Minibinder substitutions against toluene monooxygenase

A loop tyrosine is the landmark of this site on toluene monooxygenase from Alphaproteobacteria, possibly a single domain of the protein. All structures and outcomes here came from computation, with nothing measured in the laboratory.

Target: MDSFPLVINFQGDYGMKVMMVDPDTTTIGEVARIAHDELVGVVVKPLPPGTRLVVRRHTDGQPLDDGKTVAAAGLVFLEAVDIVHG

Starting binder: SLEVLIKLQDYLKYNLSELRENDMDPKELRHVRSNAMEKMRIAIEIEKEEKLEALMEAVEKAETREAMAVAMERFLDHLEKVIERLEKEAQ

Structure prediction before any mutation:
Amino acid sequence: MDSFPLVINFQGDYGMKVMMVDPDTTTIGEVARIAHDELVGVVVKPLPPGTRLVVRRHTDGQPLDDGKTVAAAGLVFLEAVDIVHG
Amino acid sequence: SLEVLIKLQDYLKYNLSELRENDMDPKELRHVRSNAMEKMRIAIEIEKEEKLEALMEAVEKAETREAMAVAMERFLDHLEKVIERLEKEAQ
């Protein structure tokens, strides 16, 4: 069971959803992919093919590197990220 | 911890503003309620208080957008008091 909550503010969503991850293995790119798969078609309208997703730290808007793990990106317990169309 | 409760307060205020500012169908309403309750449960795990538990139950049982917004506001009003008390205790 994942024990590390992030808060996900996905563009077009309502509600800043909690996502449980493994901070040492889950990458920023995987966060974007998981969020897309969970939210699009539920409350978020389908995105055009090839739409690129960018993950940003919510507090300062800094884009985060898709290849880094959650921990390596410097995200802490219950920290929010914005996931937006690039 | 106090820092986590402050984060949860901020996120729940965002949920409340979305609820008030948007016309939502029943699916969207259930989605927002579920997301708000995820955060309320975390707050209650940190600061186990009977009134916060009762106020979360009111959010769960709300049947309209208006009732849900009122219930969430009451939860947030009380959470603010809890945070203020803990801030004083930390001084």

Two binder helices and their connecting loop surrounded that tyrosine, target Y14, and reached toward target F77 and L78. Each trial modified the best design so far, called the parent. All substitutions were in the binder.

Trial 1. E28->D, in the second helix, was predicted to be tolerated, without displacing the parent. The shorter acid still lay against target Y14. Binder E18 and N35 lost hydrogen bonds to the target backbone at no evident cost.

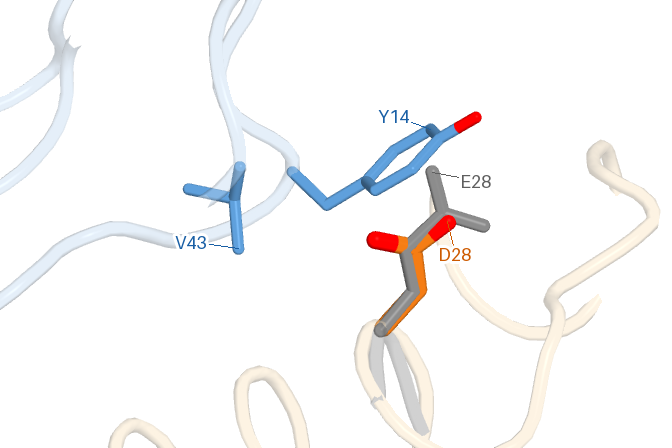
E28->D near target Y14 and V43, with the old side chain gray, the new one orange and target residues blue. These views use one predicted model apiece and draw its polar contacts as dashes; the description keeps to bonds found in a majority of the models.

Trial 2. Y11->S, in the first helix, ranked far worse. Tyrosine had nestled among target V7, M16, L78 and A80, hydrogen bonding to the backbone of the last two. Serine only grazed V7 and M16, probably leaving this hydrophobic patch unfilled. Binder E38 also lost its salt bridge to target K17.

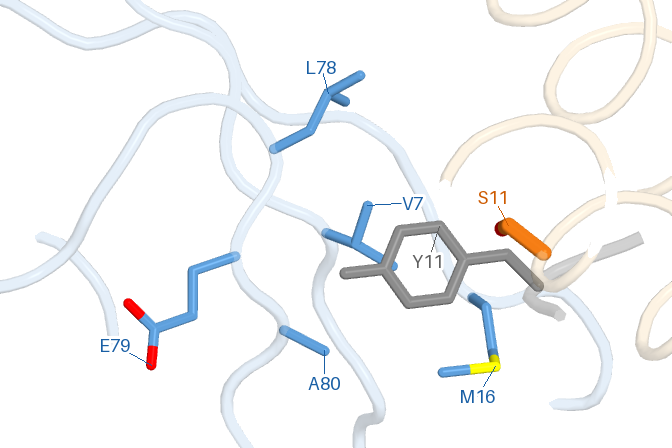
Y11->S among target V7, M16, L78 and A80.

Trial 3. With M24->R in the connecting loop, computed binding went down. Methionine had rested against target Y14, which arginine hardly reached, and three hydrogen bonds to the target backbone disappeared elsewhere. A charged, strongly hydrated side chain may have been a poor cover for the ring.

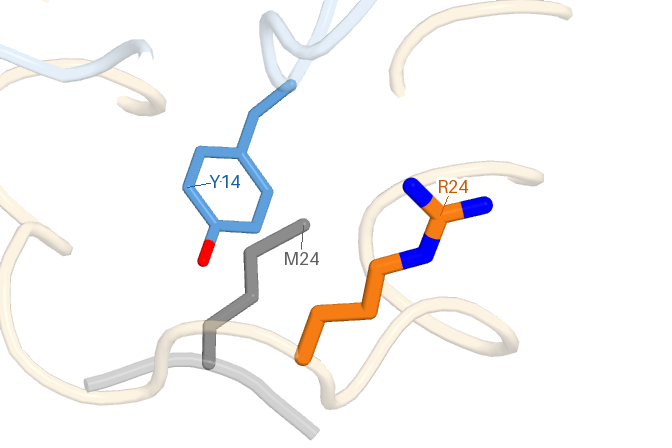
M24->R beside target Y14, with the old binder laid onto the new pose.

Trial 4. K39->R, in the second helix, was predicted to be severely damaging. Lysine had hydrogen bonded to the backbone of target G15 and M16. The arginine variant could not be placed reliably, so crowding by its broad guanidinium group was only a possible explanation.

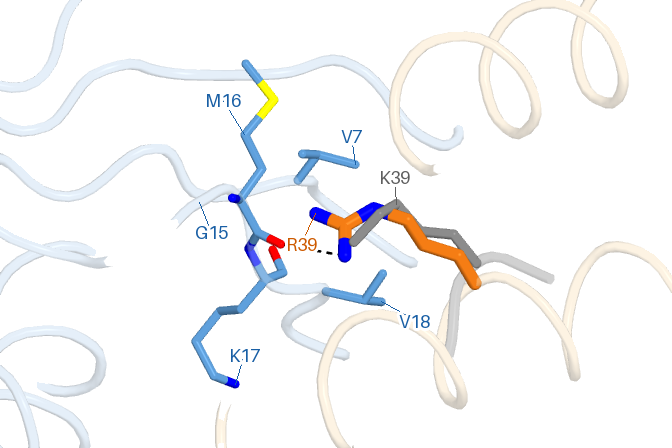
K39->R near target G15, M16 and V18.

Trial 5. K7->H, in the first helix, was expected to give a weaker binder. Lysine had hydrogen bonded to the backbone of target F77 and leaned against L78. Histidine, shorter and less flexible, held no lasting contact, which may have contributed.

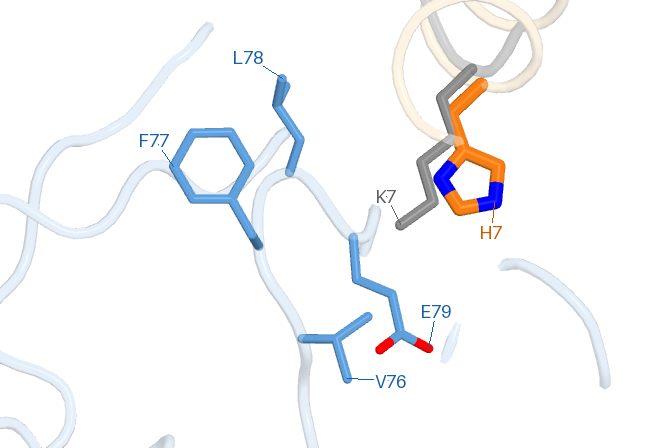
K7->H near target F77 and L78.

Trial 6. E18->M, in the first helix, left computed binding about level, and the parent stayed. Methionine kept glutamate's contact with target Y14 but gave up the hydrogen bond to the G15 backbone, suggesting that this bond was dispensable.

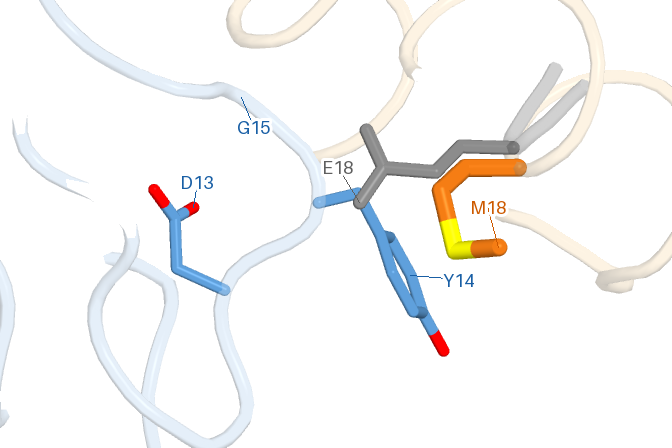
E18->M beside target Y14 and G15.

Trial 7. Y11->Q with E38->Q was predicted to destabilize the complex greatly. Binder Q11 retained contact with target V7 and M16 and a bond to the L78 backbone, but lost A80 and the packing against L78. In the second helix, Q38 still held target V18 but lacked the K17 salt bridge. Trial 2 made the missing ring the likelier cause, though the effects were not separated.

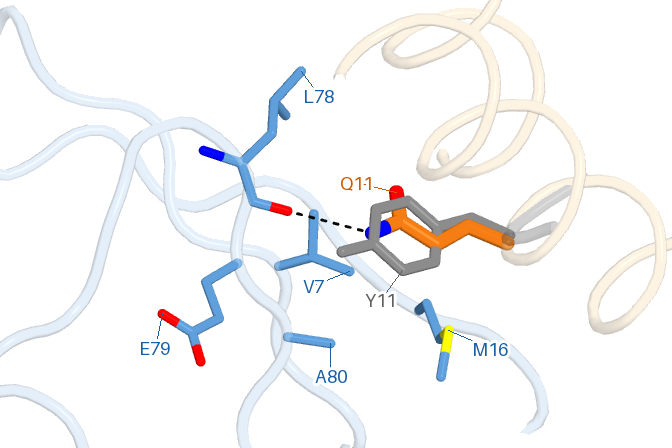
Y11->Q among target V7, M16, L78 and A80.

Trial 8. K27->F, early in the second helix, ranked alongside the parent and was not kept. Lysine had touched target V42 and bonded to its backbone, whereas phenylalanine lay across V42 and V43. Added hydrophobic contact perhaps offset the lost bond.

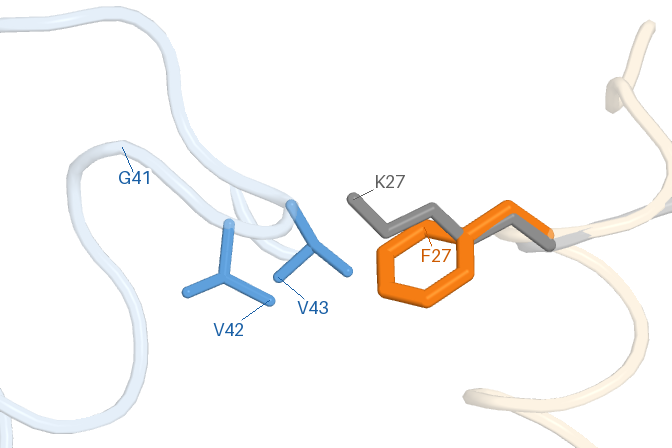
K27->F beside target V42 and V43.

Trial 9. V4->D with N35->G was predicted to be tolerated but offered no reason to change the parent. In the first helix, aspartate kept valine's contact with target F77 and added L78. In the second, glycine lost asparagine's bond to the target Y14 backbone and only brushed G15 and K17. New contacts from binder E28 and H31 may have compensated.

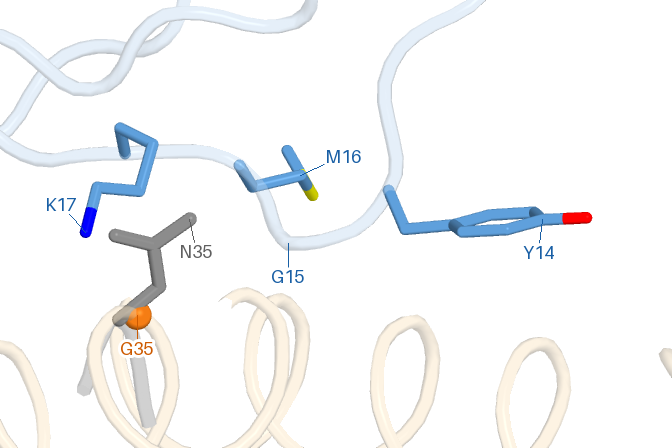
N35->G facing target Y14 through K17.

Trial 10. Computed binding held steady with Y14->N and N35->Q, and neither was retained. Binder N14, in the first helix, touched target M16 as the tyrosine had. The longer Q35 exchanged a bond to the target Y14 backbone for bonds to D13 and the M16 backbone. Binder E38 lost its salt bridge without an apparent net penalty.

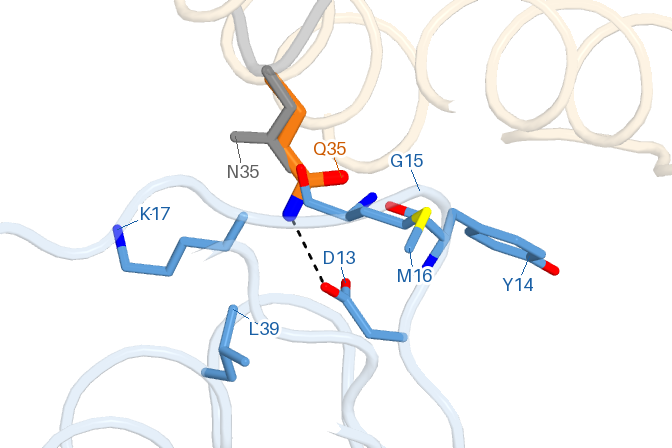
N35->Q near target D13, G15, M16 and K17.

Trial 11. M24->L with E28->Q ranked better and became the parent. Both positions still lay against target Y14, while binder N35 gained contact with target M16, and binder I42 with target P5 and V18. A branched hydrophobe and an uncharged amide may have suited the ring's surroundings, but neither was tested alone.

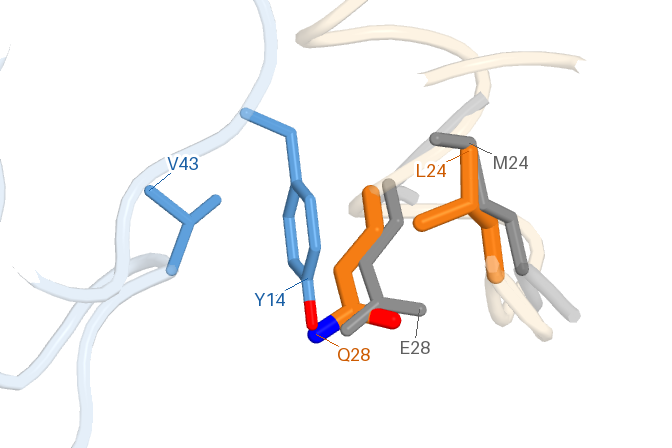
M24->L and E28->Q near target Y14 and V43.

Trial 12. N35->S was predicted to be damaging. Asparagine had bonded to the target Y14 backbone and touched G15, M16 and K17, of which serine kept only G15. Several other hydrogen bonds rearranged. Because the even smaller glycine had been tolerated in trial 9, lost contacts alone did not explain the result.

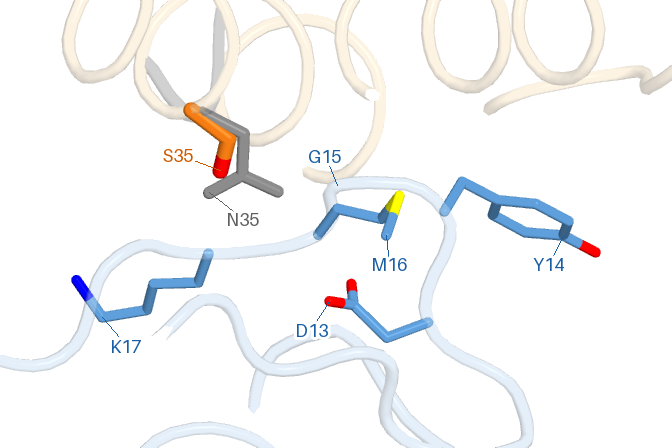
N35->S facing target Y14 through K17.

Trial 13. N15->Y with H31->E ranked much worse. In the parent, N15 in the first helix touched target G15, and H31 in the second bonded to target D13 and touched V43. The variant's placement was too uncertain to assign contacts. Repulsion between glutamate and D13, or crowding by tyrosine near G15, could have been responsible.

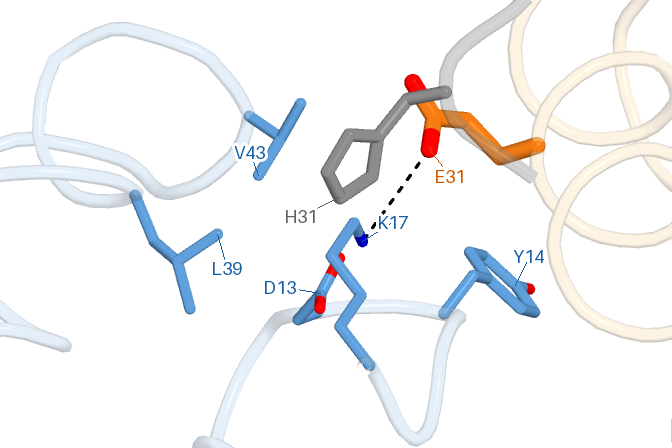
H31->E near target D13, K17 and V43.

Trial 14. K39->L was predicted to stabilize the complex and was added to the parent. Leucine traded lysine's bonds to the target G15 and M16 backbone for hydrophobic contact with V18. Binder Y14 also gained a hydrogen bond to target N9. Considering arginine's result, this position seemed to prefer a compact nonpolar group, perhaps because burying a charge was costly.

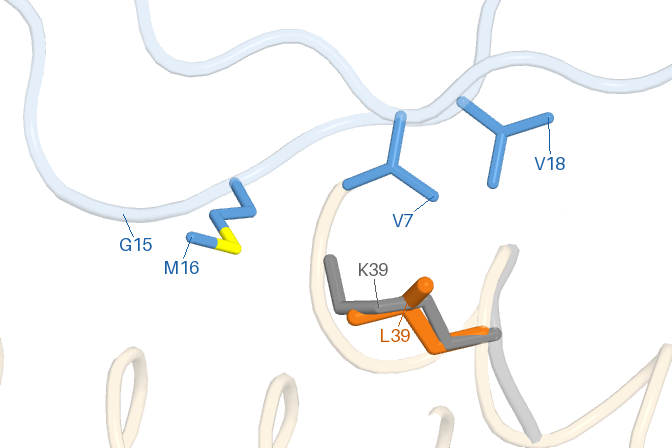
K39->L near target G15, M16 and V18.

Trial 15. E18->M with N35->G was expected to bind about as well as the parent, which remained. Methionine preserved contact with target Y14 and G15, while glycine scarcely met M16 and K17. Binder H31 lost its bond to target D13, and E38 its salt bridge, suggesting that neither was essential.

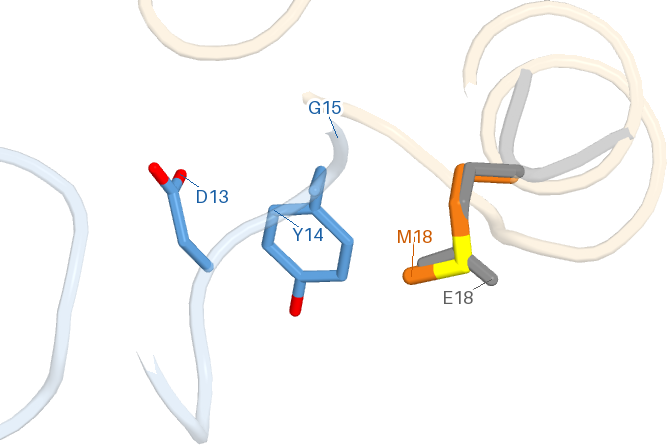
E18->M beside target D13, Y14 and G15.

Trial 16. H31->S made little difference to computed binding and was not adopted. Serine lost histidine's bond to target D13 and only skimmed V43. Binder E18 and N35 regained bonds to the target backbone, possibly making up the loss.

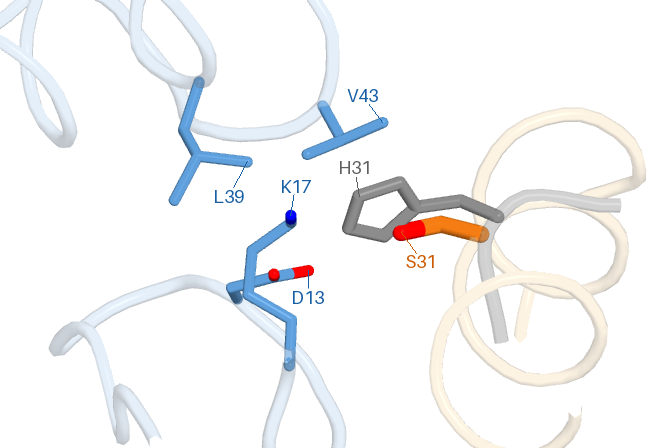
H31->S near target D13 and V43.

Trial 17. E18->Q was predicted to be neutral, leaving the parent in place. The amide touched target Y14 and G15 just as the acid had. As with methionine, side-chain contact apparently served without a charge.

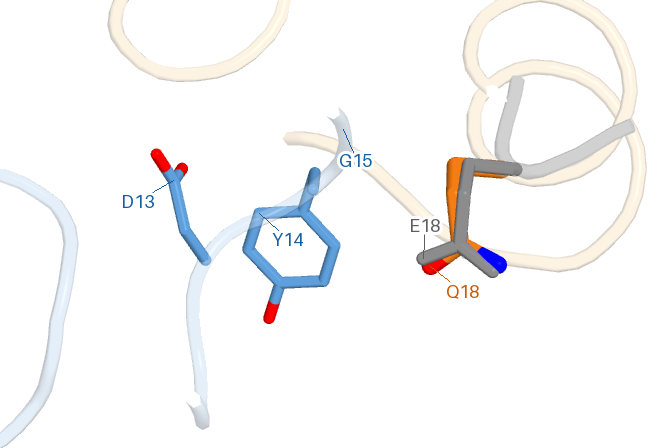
E18->Q beside target Y14 and G15.

Trial 18. K7->Y with E38->W ranked about even and was not carried forward. Tyrosine lost lysine's bond to the target F77 backbone and found no steady partner. Tryptophan gave up the K17 salt bridge and the V18 backbone bond but spread across target V18 and M20. That contact may have masked a cost at position 7.

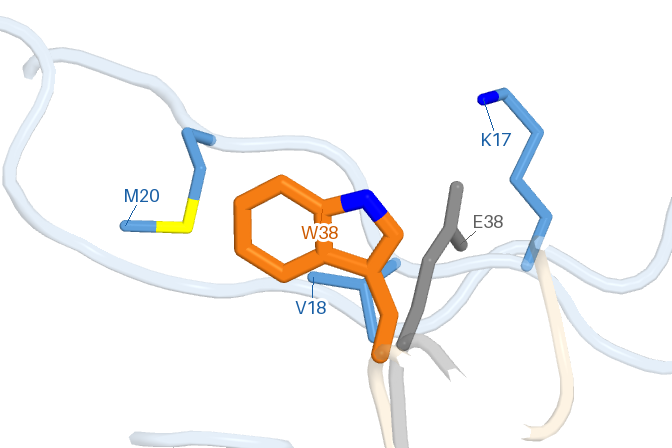
E38->W near target K17, V18 and M20.

The best design came from trial 14 and carried M24->L, E28->Q and K39->L. It ranked far better than the starting binder, with a confidently predicted interface.

Final binder: SLEVLIKLQDYLKYNLSELRENDLDPKQLRHVRSNAMELMRIAIEIEKEEKLEALMEAVEKAETREAMAVAMERFLDHLEKVIERLEKEAQ

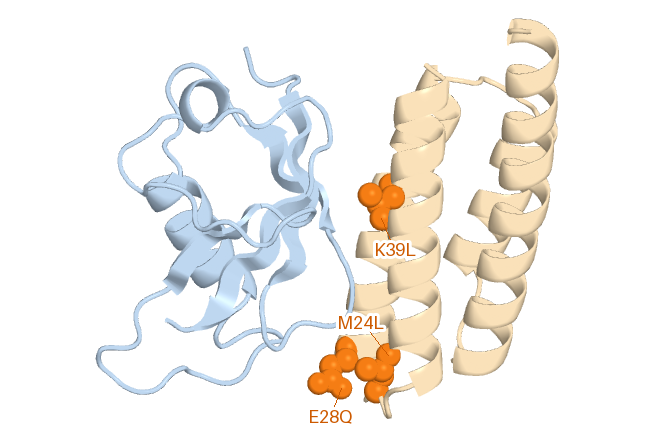
The final complex, with the target pale blue, the binder pale orange and the side chains that differ from the start as orange spheres.

The predictions favored hydrophobic coverage of this target. Binder Y11 was the clearest anchor, with its ring among target V7, M16, L78 and A80 and its hydrogen bonds to the backbone. They also favored leucine at binder position 39 against target V18, and the L24 and Q28 pair around target Y14. Lysine remained the best-supported choice at binder position 7, bonded to the target F77 backbone. Binder L8, V32 and I42 supplied further nonpolar contacts but were never varied.

Binder positions 18 and 27 accepted polar or hydrophobic side chains, and the salt bridge to target K17 appeared optional. The predictions argued against serine at binder positions 11 and 35, arginine at 24 and 39, and histidine at 7, as well as the combinations Q11 with Q38 and Y15 with E31.